Reading a two-helix minibinder against bacterial elongation factor P, mutation by mutation

The target is elongation factor P from bacteria, a protein that helps ribosomes get through stretches of proline that would otherwise stall them. The binder is a 67-residue minibinder, and two of its helices face the target.

Target sequence: MKVIASSLRKGNVVEKDGRLYVILSAENIHPGKGTPVTQLDMRRITDGVKVSERYRTTEQVERAFVEDREHTFLYSDGEGFHFMNPESYEQVAVPEDVIGDQAAYLQEGMAVMLSLHNGVPLAIELPQRVTLEVTETEPVTKGQTASSSYKPATLSNGVRTQVPPHITAGTRVVIMTADGSYVERAKD

Starting binder sequence: GGGSSRRRRARKQRIIRRLAREMIRAFKEFRRRAKQASSPRAYRRLRRKFKREVKALWKEYKEVRKQ

Predicted complex (target, then binder):
């Protein structure tokens, strides 16, 4: 859909020369003399390359329609990560590149939000928290206080994190998917 | 318990993965047949069959996850 450049905002997606860009910042500039312009700082979705573009504020720009739809993670294999729309039962494979390091936190049956353009997955949003099992960490140290230093631990998905001293191997823990930080013991 | 819980989770995970593979297979087969559909009516019949099959697999998937 064509829109005027001055209408674009951070988070909008635009298409230029067959490529998609996410707007990182948009500024409308109205000089005392000369033509008003829109300054866009953007990131190309396919490779993350940042670009800056100037448009006349009235210049038409192709805005991509992006649909955000909840999906259920089913399974991964050599073709990628397979998700299903729970309403339509349509499936999409999402490349590891789109998911990035958070792929380690995907679990079968997990609800995620996919951002799609013409059925092509552009982005994924995982739940804020996930439960994982600690596979390796130091044994319990007697005399440790609640303020004692956190200790290293390896999680069941291979991610390394820091946990309180009372956590032992085999413990199920709640982890923030954004950075792998420990939240609490799982209550299951 | 430690041992019996781990075995139960392992069996559950195997069933969940099997159901997921079956749903993926059903979708791939639907796409293949839909490309060959001779009419809009034939396409709609294929789509209804696909949705019915996947809905059943999805129901079982959810039930197994609850266990």
């Amino acid at each position: 859909m064509k829109v005027i450049a001055s209408s674009l905002r951070k988070g909008n997606v635009v298409e230029k020369d067959g490529r998609l860009y996410v707007i990182l910042s948009a500024e409308n500039i109205h000089p005392g003399k000369g033509t008003p312009v829109t300054q866009l700082d953007m990131r190309r979705i396919t490779d993350g390359v940042k670009v800056s573009e100037r448009y006349r504020t009235t210049e038409q720009v192709e805005r991509a329609f992006v649909e955000d739809r909840e999906h259920t993670f089913l399974y991964s294999d050599g073709e990628g990560f397979h998700f299903m729309n729970p309403e339509s039962y349509e499936q999409v494979a999402v490349p590891e590149d789109v998911i990035g390091d958070q792929a380690a936190y995907l679990q079968e049956g997990m609800a995620v939000m996919l951002s799609l353009h013409n059925g092509v997955p552009l982005a994924i949003e995982l739940p804020q928290r996930v439960t994982l099992e600690v596979t390796e960490t130091e044994p319990v140290t007697k005399g440790q206080t609640a303020s004692s230093s956190y200790k290293p631990a390896t999680l069941s998905n291979g991610v390394r994190t820091q946990v309180p001293p009372h956590i032992t191997a085999g413990t199920r823990v709640v982890i923030m998917t954004a950075d792998g930080s420990y939240v609490e013991r799982a209550k299951d | 318990g430690g041992g019996s819980s781990r075995r139960r989770r392992a069996r559950k995970q195997r069933i969940i993965r099997r159901l997921a593979r079956e749903m993926i297979r059903a979708f791939k087969e639907f796409r293949r047949r839909a490309k060959q559909a001779s009419s809009p009516r034939a396409y709609r019949r294929l789509r209804r069959k696909f949705k019915r099959e996947v809905k059943a697999l999805w129901k079982e998937y959810k039930e197994v996850r609850k266990q």

The site is mostly strand, with some loop. Its middle is greasy and aromatic: the target's Leu74, Tyr75, His82, Met84 and Tyr89, with Pro86 close by. Acidic residues surround this patch, namely Asp77, Glu79, Glu90, Glu108 and Glu133, while Gly109 offers exposed backbone. In the starting design, helix 1 of the binder lays Ala20, Met23, Ile24 and Phe27 along the site, and helix 2 adds Phe50, Val54, Trp58 and Tyr61. Everything here, structures and outcomes alike, is a model's prediction, and no experiment has tested any of it.

Trial 1 makes Q13K+F30N, both on helix 1 of the binder. Gln13 only grazes the target's Glu108, and Phe30 has no lasting contact with the target. Carrying Q13K+F30N, the binder is predicted to be a weaker binder than the best design so far, which remains the starting design. The model gives no trustworthy placement for the variant, so its contacts cannot be read. A lysine near Glu108 looks reasonable on charge, and the old contacts do not explain the loss.

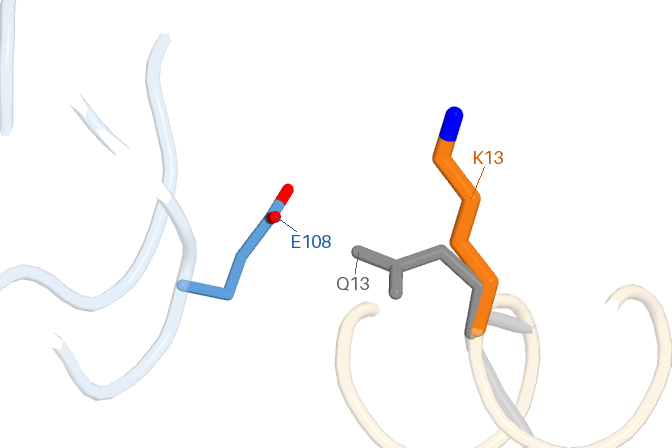
Q13K near the target's Glu108, with the old side chain gray, the new one orange and the target blue, the variant being laid onto the earlier design's pose. The close-ups each come from a single predicted structure, whose polar contacts are dashed; the text follows the consensus of the predictions, so the two can differ.

Trial 2 makes F27W on helix 1, where Phe27 lies against the target's Glu90 and Gln91. Predicted affinity for the F27W variant goes up, and it becomes the best design so far. Trp27 rests on the same two residues, while Tyr61 of the binder gives up its contact with Leu74. The likely reason is size: tryptophan is a larger aromatic and can cover more surface.

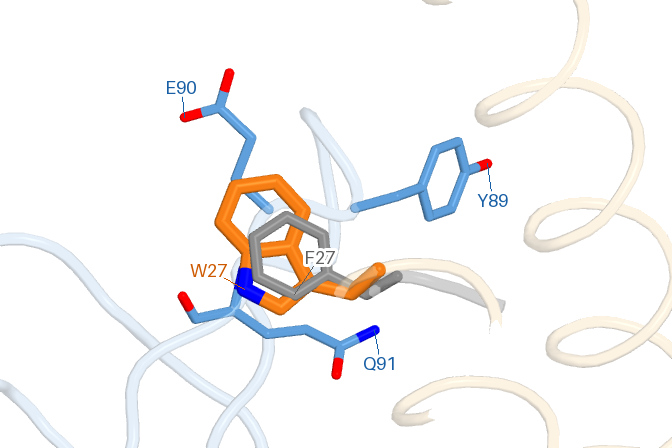
F27W beside the target's Tyr89, Glu90 and Gln91.

Trial 3 makes A20K+I24K, two mutations in the middle of helix 1. Ala20 sits on the target's Leu74, and Ile24 nestles against Leu74, Tyr75 and His82. The A20K+I24K variant is predicted to bind far less strongly, so the best design so far is kept. No reliable arrangement is predicted for it. Burying two charged lysines against a greasy patch is probably costly, though the pair does not show which one matters more.

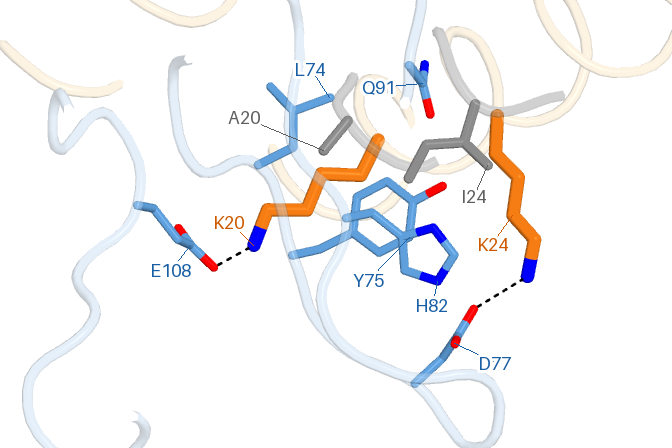
A20K and I24K near the target's Leu74, Tyr75, Asp77, His82, Gln91 and Glu108.

Trial 4 makes I16V+W27F. Ile16 lightly brushes the target's Glu108, and Trp27 covers Glu90 and Gln91. The way I see it, I16V+W27F is a large loss for predicted binding, and the best design so far stands. The variant's contacts are too uncertain to interpret. Going back to the smaller phenylalanine undoes the gain of trial 2, but the drop looks larger than that gain, so I16V may contribute too.

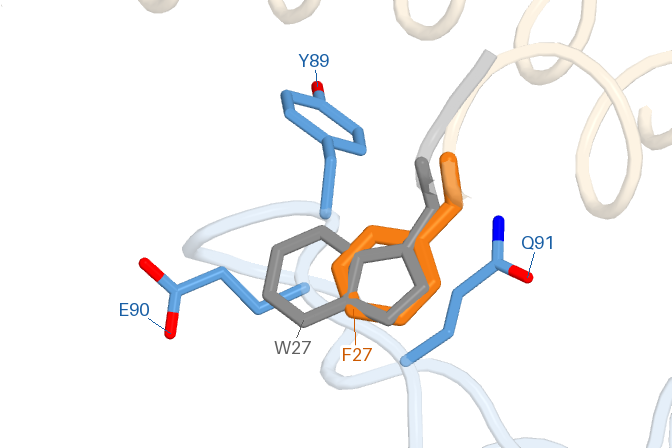
W27F beside the target's Tyr89, Glu90 and Gln91.

Trial 5 makes M23L+W27N. The side chain of Met23 packs against the target's Met84 while its backbone hydrogen-bonds to Gln91, and Trp27 again covers Glu90 and Gln91. Binding is evaluated for M23L+W27N, which badly hurts predicted binding, so nothing is carried forward. The model cannot place this variant with confidence. Leucine is still greasy, whereas asparagine is small and polar where a large aromatic was, so W27N is the likelier culprit, though not a proven one.

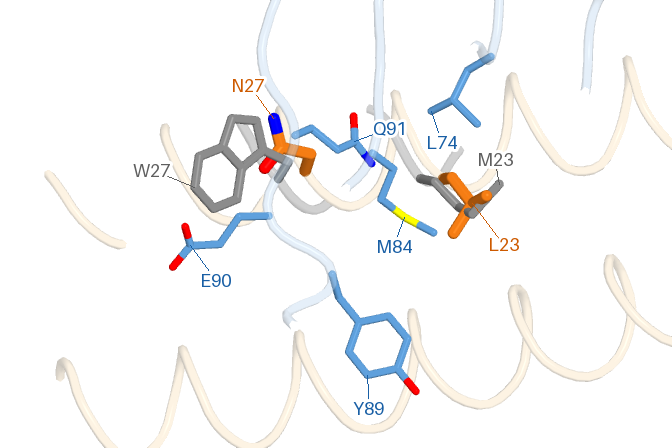
M23L and W27N near the target's Leu74, Met84, Tyr89, Glu90 and Gln91.

Trial 6 makes Q13R+W27S. Gln13 barely reaches Glu108 of the target, and Trp27 has the same contacts as before. Carrying Q13R+W27S, the binder is predicted to be a much weaker binder than the best design so far, which is retained. Again there is no dependable structure to inspect. Serine has almost no surface to replace the indole ring, which probably accounts for much of the loss, but Q13R cannot be cleared.

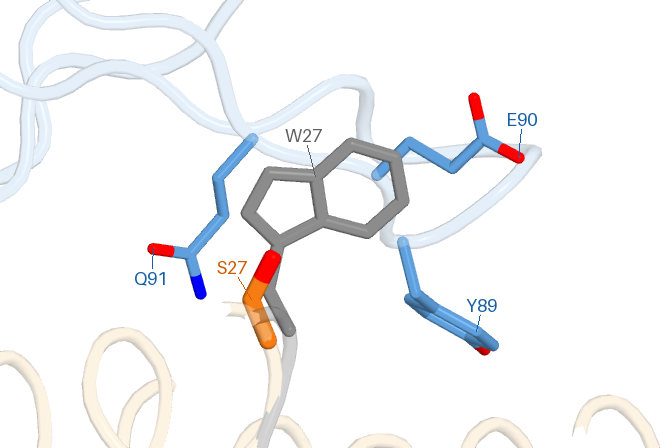
W27S beside the target's Tyr89, Glu90 and Gln91.

Trial 7 makes R21Q+M23V. Arg21 lies along the target's Tyr75, and Met23 has its contact with Met84 and its backbone hydrogen bond to Gln91. Predicted affinity for the R21Q+M23V variant goes down sharply, and the best design so far is unchanged. Its interface is not predicted clearly enough to describe. Valine is shorter than methionine and may fill the space by Met84 poorly, while glutamine gives up a positive charge; the trial cannot separate the two.

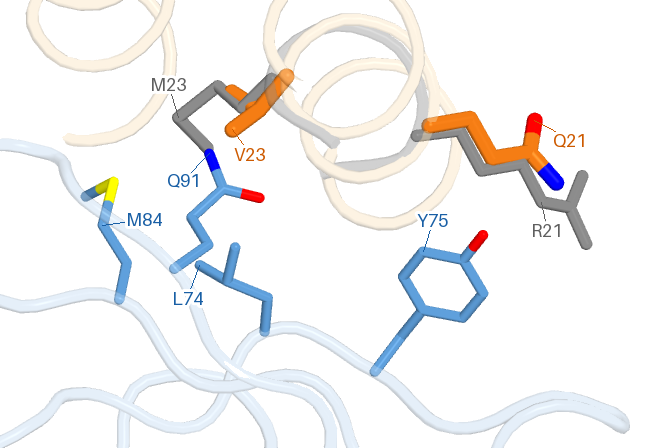
R21Q and M23V near the target's Leu74, Tyr75, Met84 and Gln91, with the variant laid onto the earlier design's pose.

Trial 8 moves to helix 2 with Y61V+R65Q. The side chain of Tyr61 hydrogen-bonds to the backbone of the target's Gly109 and packs on it, and Arg65 leans on the same glycine. The Y61V+R65Q variant is predicted to bind less strongly, so it is dropped. Val61 has no lasting contact with the target, and Gln65 just touches Gly109. Valine is smaller and cannot make tyrosine's hydrogen bond, which probably explains part of the loss.

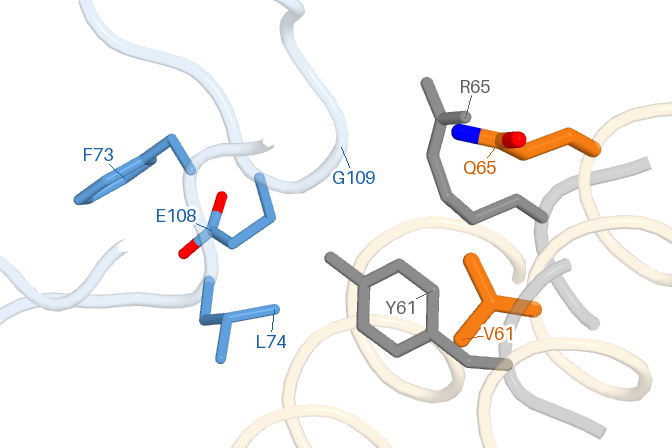
Y61V and R65Q near the target's Phe73, Leu74, Glu108 and Gly109.

Trial 9 makes W27R alone, so position 27 can be judged by itself. Trp27 lies over the target's Glu90 and Gln91. The way I see it, W27R is a large loss for predicted binding, and Trp27 stays. Arg27 does find contacts: it packs on Gln91 and hydrogen-bonds to its backbone, and Arg47 of the binder gains a salt bridge with Glu90. However, Phe50 loses its packing on Tyr89. Polar contacts apparently do not make up for the lost aromatic surface.

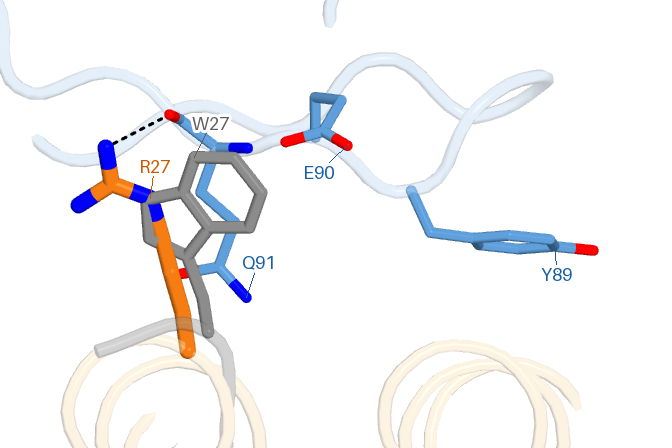
W27R beside the target's Tyr89, Glu90 and Gln91.

Trial 10 makes W58S, also alone. Trp58 on helix 2 spans the target's Thr72, Met84, Pro86 and Tyr89. Binding is evaluated for W58S, which severely hurts predicted binding, and the best design so far keeps its tryptophan. The model no longer commits to a way of docking the variant. Replacing a wide aromatic with a tiny polar side chain probably leaves much of the greasy patch uncovered.

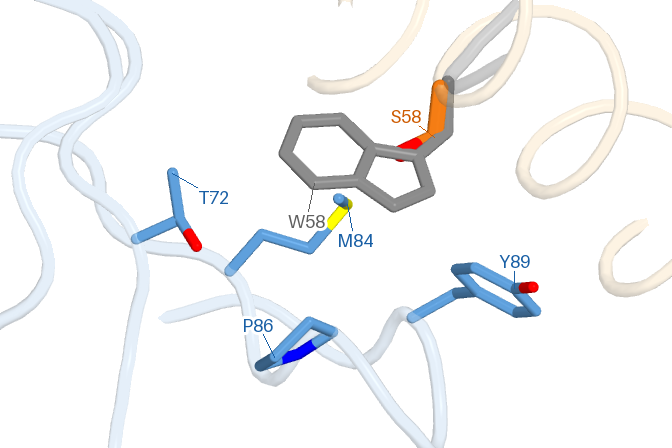
W58S near the target's Thr72, Met84, Pro86 and Tyr89, with the variant laid onto the earlier design's pose.

Trial 11 makes F50Y+K55E on helix 2. Phe50 and Lys55 both pack on the target's Tyr89. Carrying F50Y+K55E, the binder is predicted to be a much stronger binder than the best design so far, and it takes that place. Tyr50 still packs on Tyr89, and its side chain now hydrogen-bonds to the Tyr89 backbone and to Gln91. Glu55 keeps its contact with Tyr89, and Val54 gains one with Met84. Tyrosine's hydroxyl, which phenylalanine lacks, is a plausible source of the gain, but the share due to K55E is unknown.

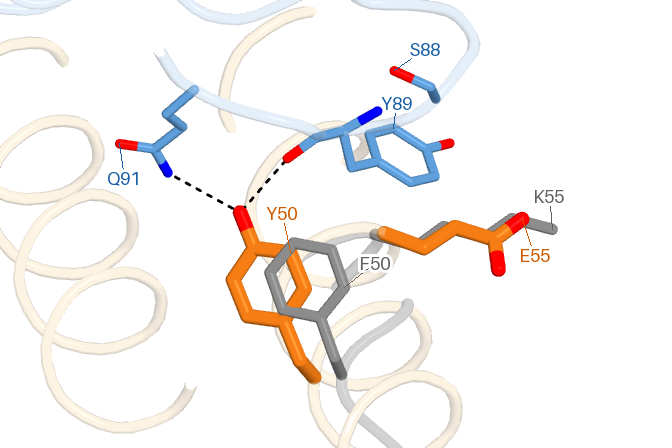
F50Y and K55E near the target's Ser88, Tyr89 and Gln91.

Trial 12 makes R17M+Y61L. Arg17 packs on the target's Glu108 and forms a salt bridge with it, and Tyr61 holds Gly109 through packing and a hydrogen bond to its backbone. Predicted affinity for the R17M+Y61L variant goes down by a large margin, so the best design so far remains. Met17 still packs on Glu108 but without the charge pairing, Leu61 has no steady contact, and Met23 picks up Leu74. Both mutations remove polar interactions that a greasy side chain cannot replace, and either could be responsible.

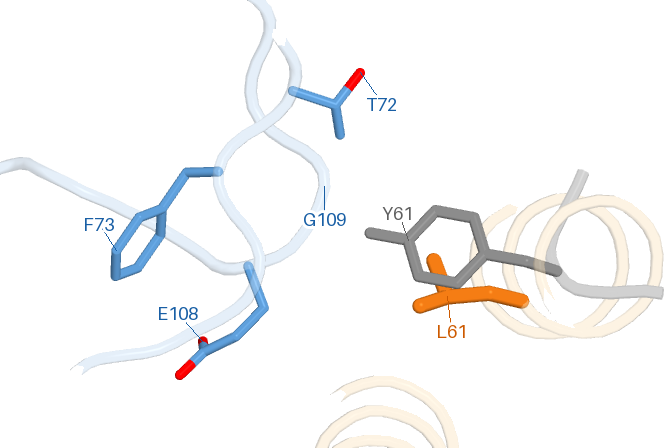
Y61L near the target's Thr72, Phe73, Glu108 and Gly109.

Trial 13 makes R6M, near the start of helix 1, where Arg6 forms a salt bridge with the target's Glu133. The R6M variant is predicted to bind about as strongly, and the best design so far is not replaced. Met6 touches nothing steadily, and Arg9 of the binder no longer sits close to the like-charged Arg172 of the target. The salt bridge at this spot seems to add little overall.

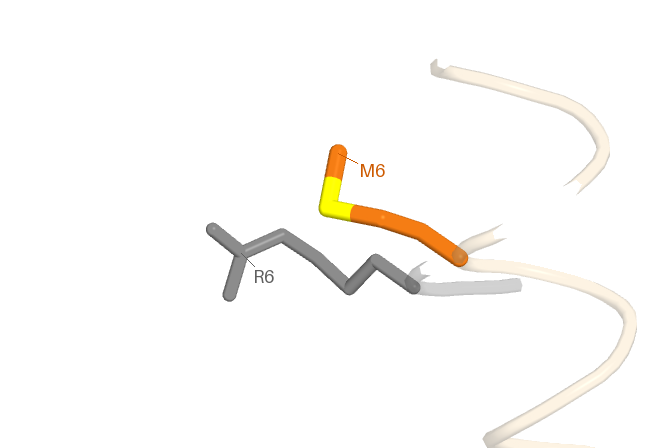
R6M, with the old binder laid onto the new pose and no target residue close enough to be drawn.

Trial 14 makes Y50K+E55Y. Tyr50 packs on the target's Tyr89 and hydrogen-bonds to its backbone and to Gln91, while Glu55 packs on Tyr89. The way I see it, Y50K+E55Y is a large loss for predicted binding, and both old residues stay. Lys50 has no lasting contact, Tyr55 still packs on Tyr89, and Val54 loses Met84. Since position 55 keeps its contact, the missing aromatic ring at 50 is the likelier cause, though the pair does not prove it.

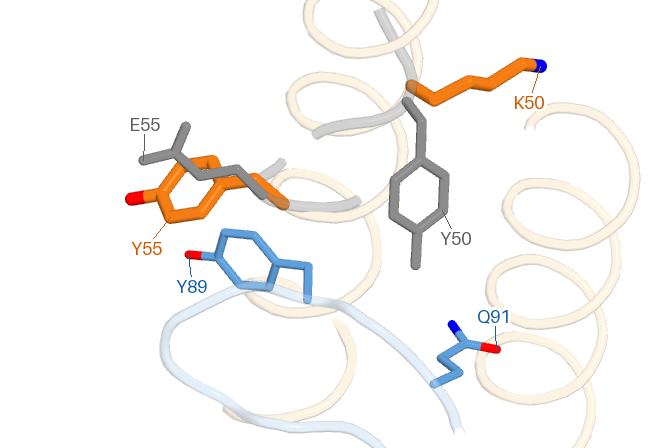
Y50K and E55Y near the target's Tyr89 and Gln91.

Trial 15 makes I16M+R21K on helix 1. Ile16 just brushes the target's Glu108, and Arg21 packs on Tyr75. Binding is evaluated for I16M+R21K, which helps predicted binding, and the variant becomes the best design so far. Met16 lightly reaches both Glu108 and Gly109, Lys21 still packs on Tyr75, and Arg65 gains a hydrogen bond to the Gly109 backbone. Methionine's longer side chain may help it reach further, while R21K keeps the positive charge; their shares cannot be told apart.

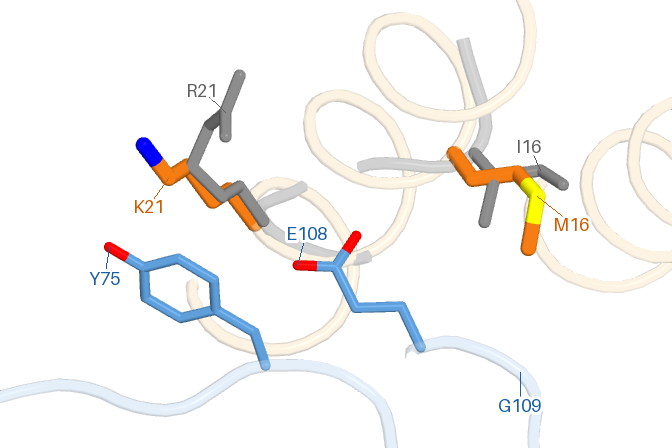
I16M and R21K near the target's Tyr75, Glu108 and Gly109.

Trial 16 makes R6S+K28R. Arg6 pairs with the target's Glu133, and Lys28 with Glu79. Carrying R6S+K28R, the binder is predicted to be no different a binder from the best design so far, which is kept. Ser6 makes no steady contact, while Arg28 forms salt bridges with both Asp77 and Glu79. Position 28 stays positive beside acidic residues, so little may have changed there.

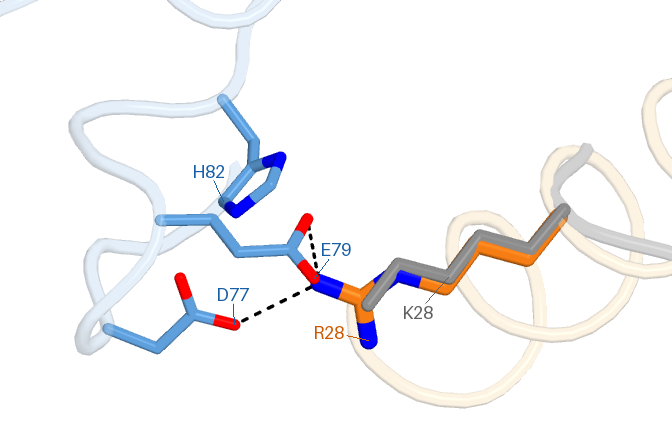
K28R near the target's Asp77, Glu79 and His82.

Trial 17 makes R65N alone. Arg65 packs on the target's Gly109 and hydrogen-bonds to its backbone. Predicted affinity for the R65N variant stays about the same, so Arg65 remains. Asn65 only skims Glu108 and Gly109, but Met16 now packs on Glu108 and Tyr61 hydrogen-bonds to the Phe73 backbone. These new contacts may offset what the shorter side chain gives up.

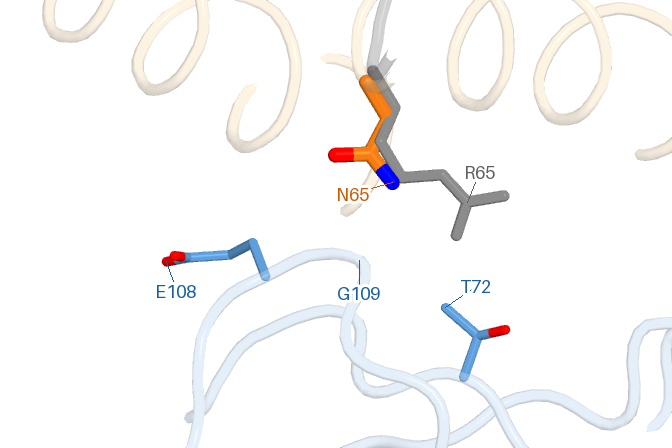
R65N near the target's Thr72, Glu108 and Gly109.

The overall best is therefore the design from trial 15, which carries F27W, F50Y, K55E, I16M and R21K and is predicted to bind far more strongly than the starting design.

Final binder sequence: GGGSSRRRRARKQRIMRRLAKEMIRAWKEFRRRAKQASSPRAYRRLRRKYKREVEALWKEYKEVRKQ

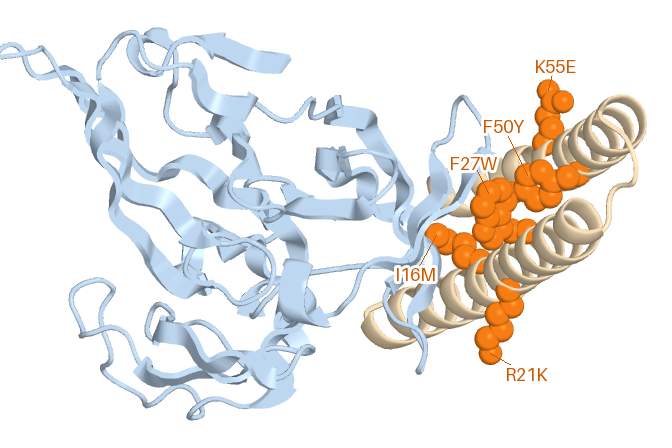
The whole final complex, with the target pale blue, the binder pale orange and the side chains that differ from the start as orange spheres.

What the predictions favor is, first, broad aromatic cover. Position 27 wants tryptophan over Glu90 and Gln91: arginine alone fares badly there, and phenylalanine, asparagine and serine all do worse in the trials that include them. Position 58 wants a large aromatic across Met84, Pro86 and Tyr89, and serine is a poor substitute. Position 50 seems to want tyrosine, which combines a ring with hydrogen bonding at Tyr89 and Gln91, though it was only ever changed together with position 55.

Next to these, positions 20 and 24 should probably stay small or greasy against Leu74, Tyr75 and His82, and methionine looks like the safe choice at 23, though each of these was tested only in pairs. Tyrosine at 61 appears valuable for gripping Gly109, since both valine and leucine accompany losses, but each came with a second mutation.

At the acidic rim, positive charge suits positions 17, 21 and 28, with the evidence at all three coming only from paired mutations. Not every polar contact counts equally: position 6 tolerates change with little predicted effect, and so does 65 when asparagine replaces arginine alone. The main things to avoid are charged or small polar side chains where the binder covers the greasy center, and trading an aromatic ring for a salt bridge or hydrogen bond alone.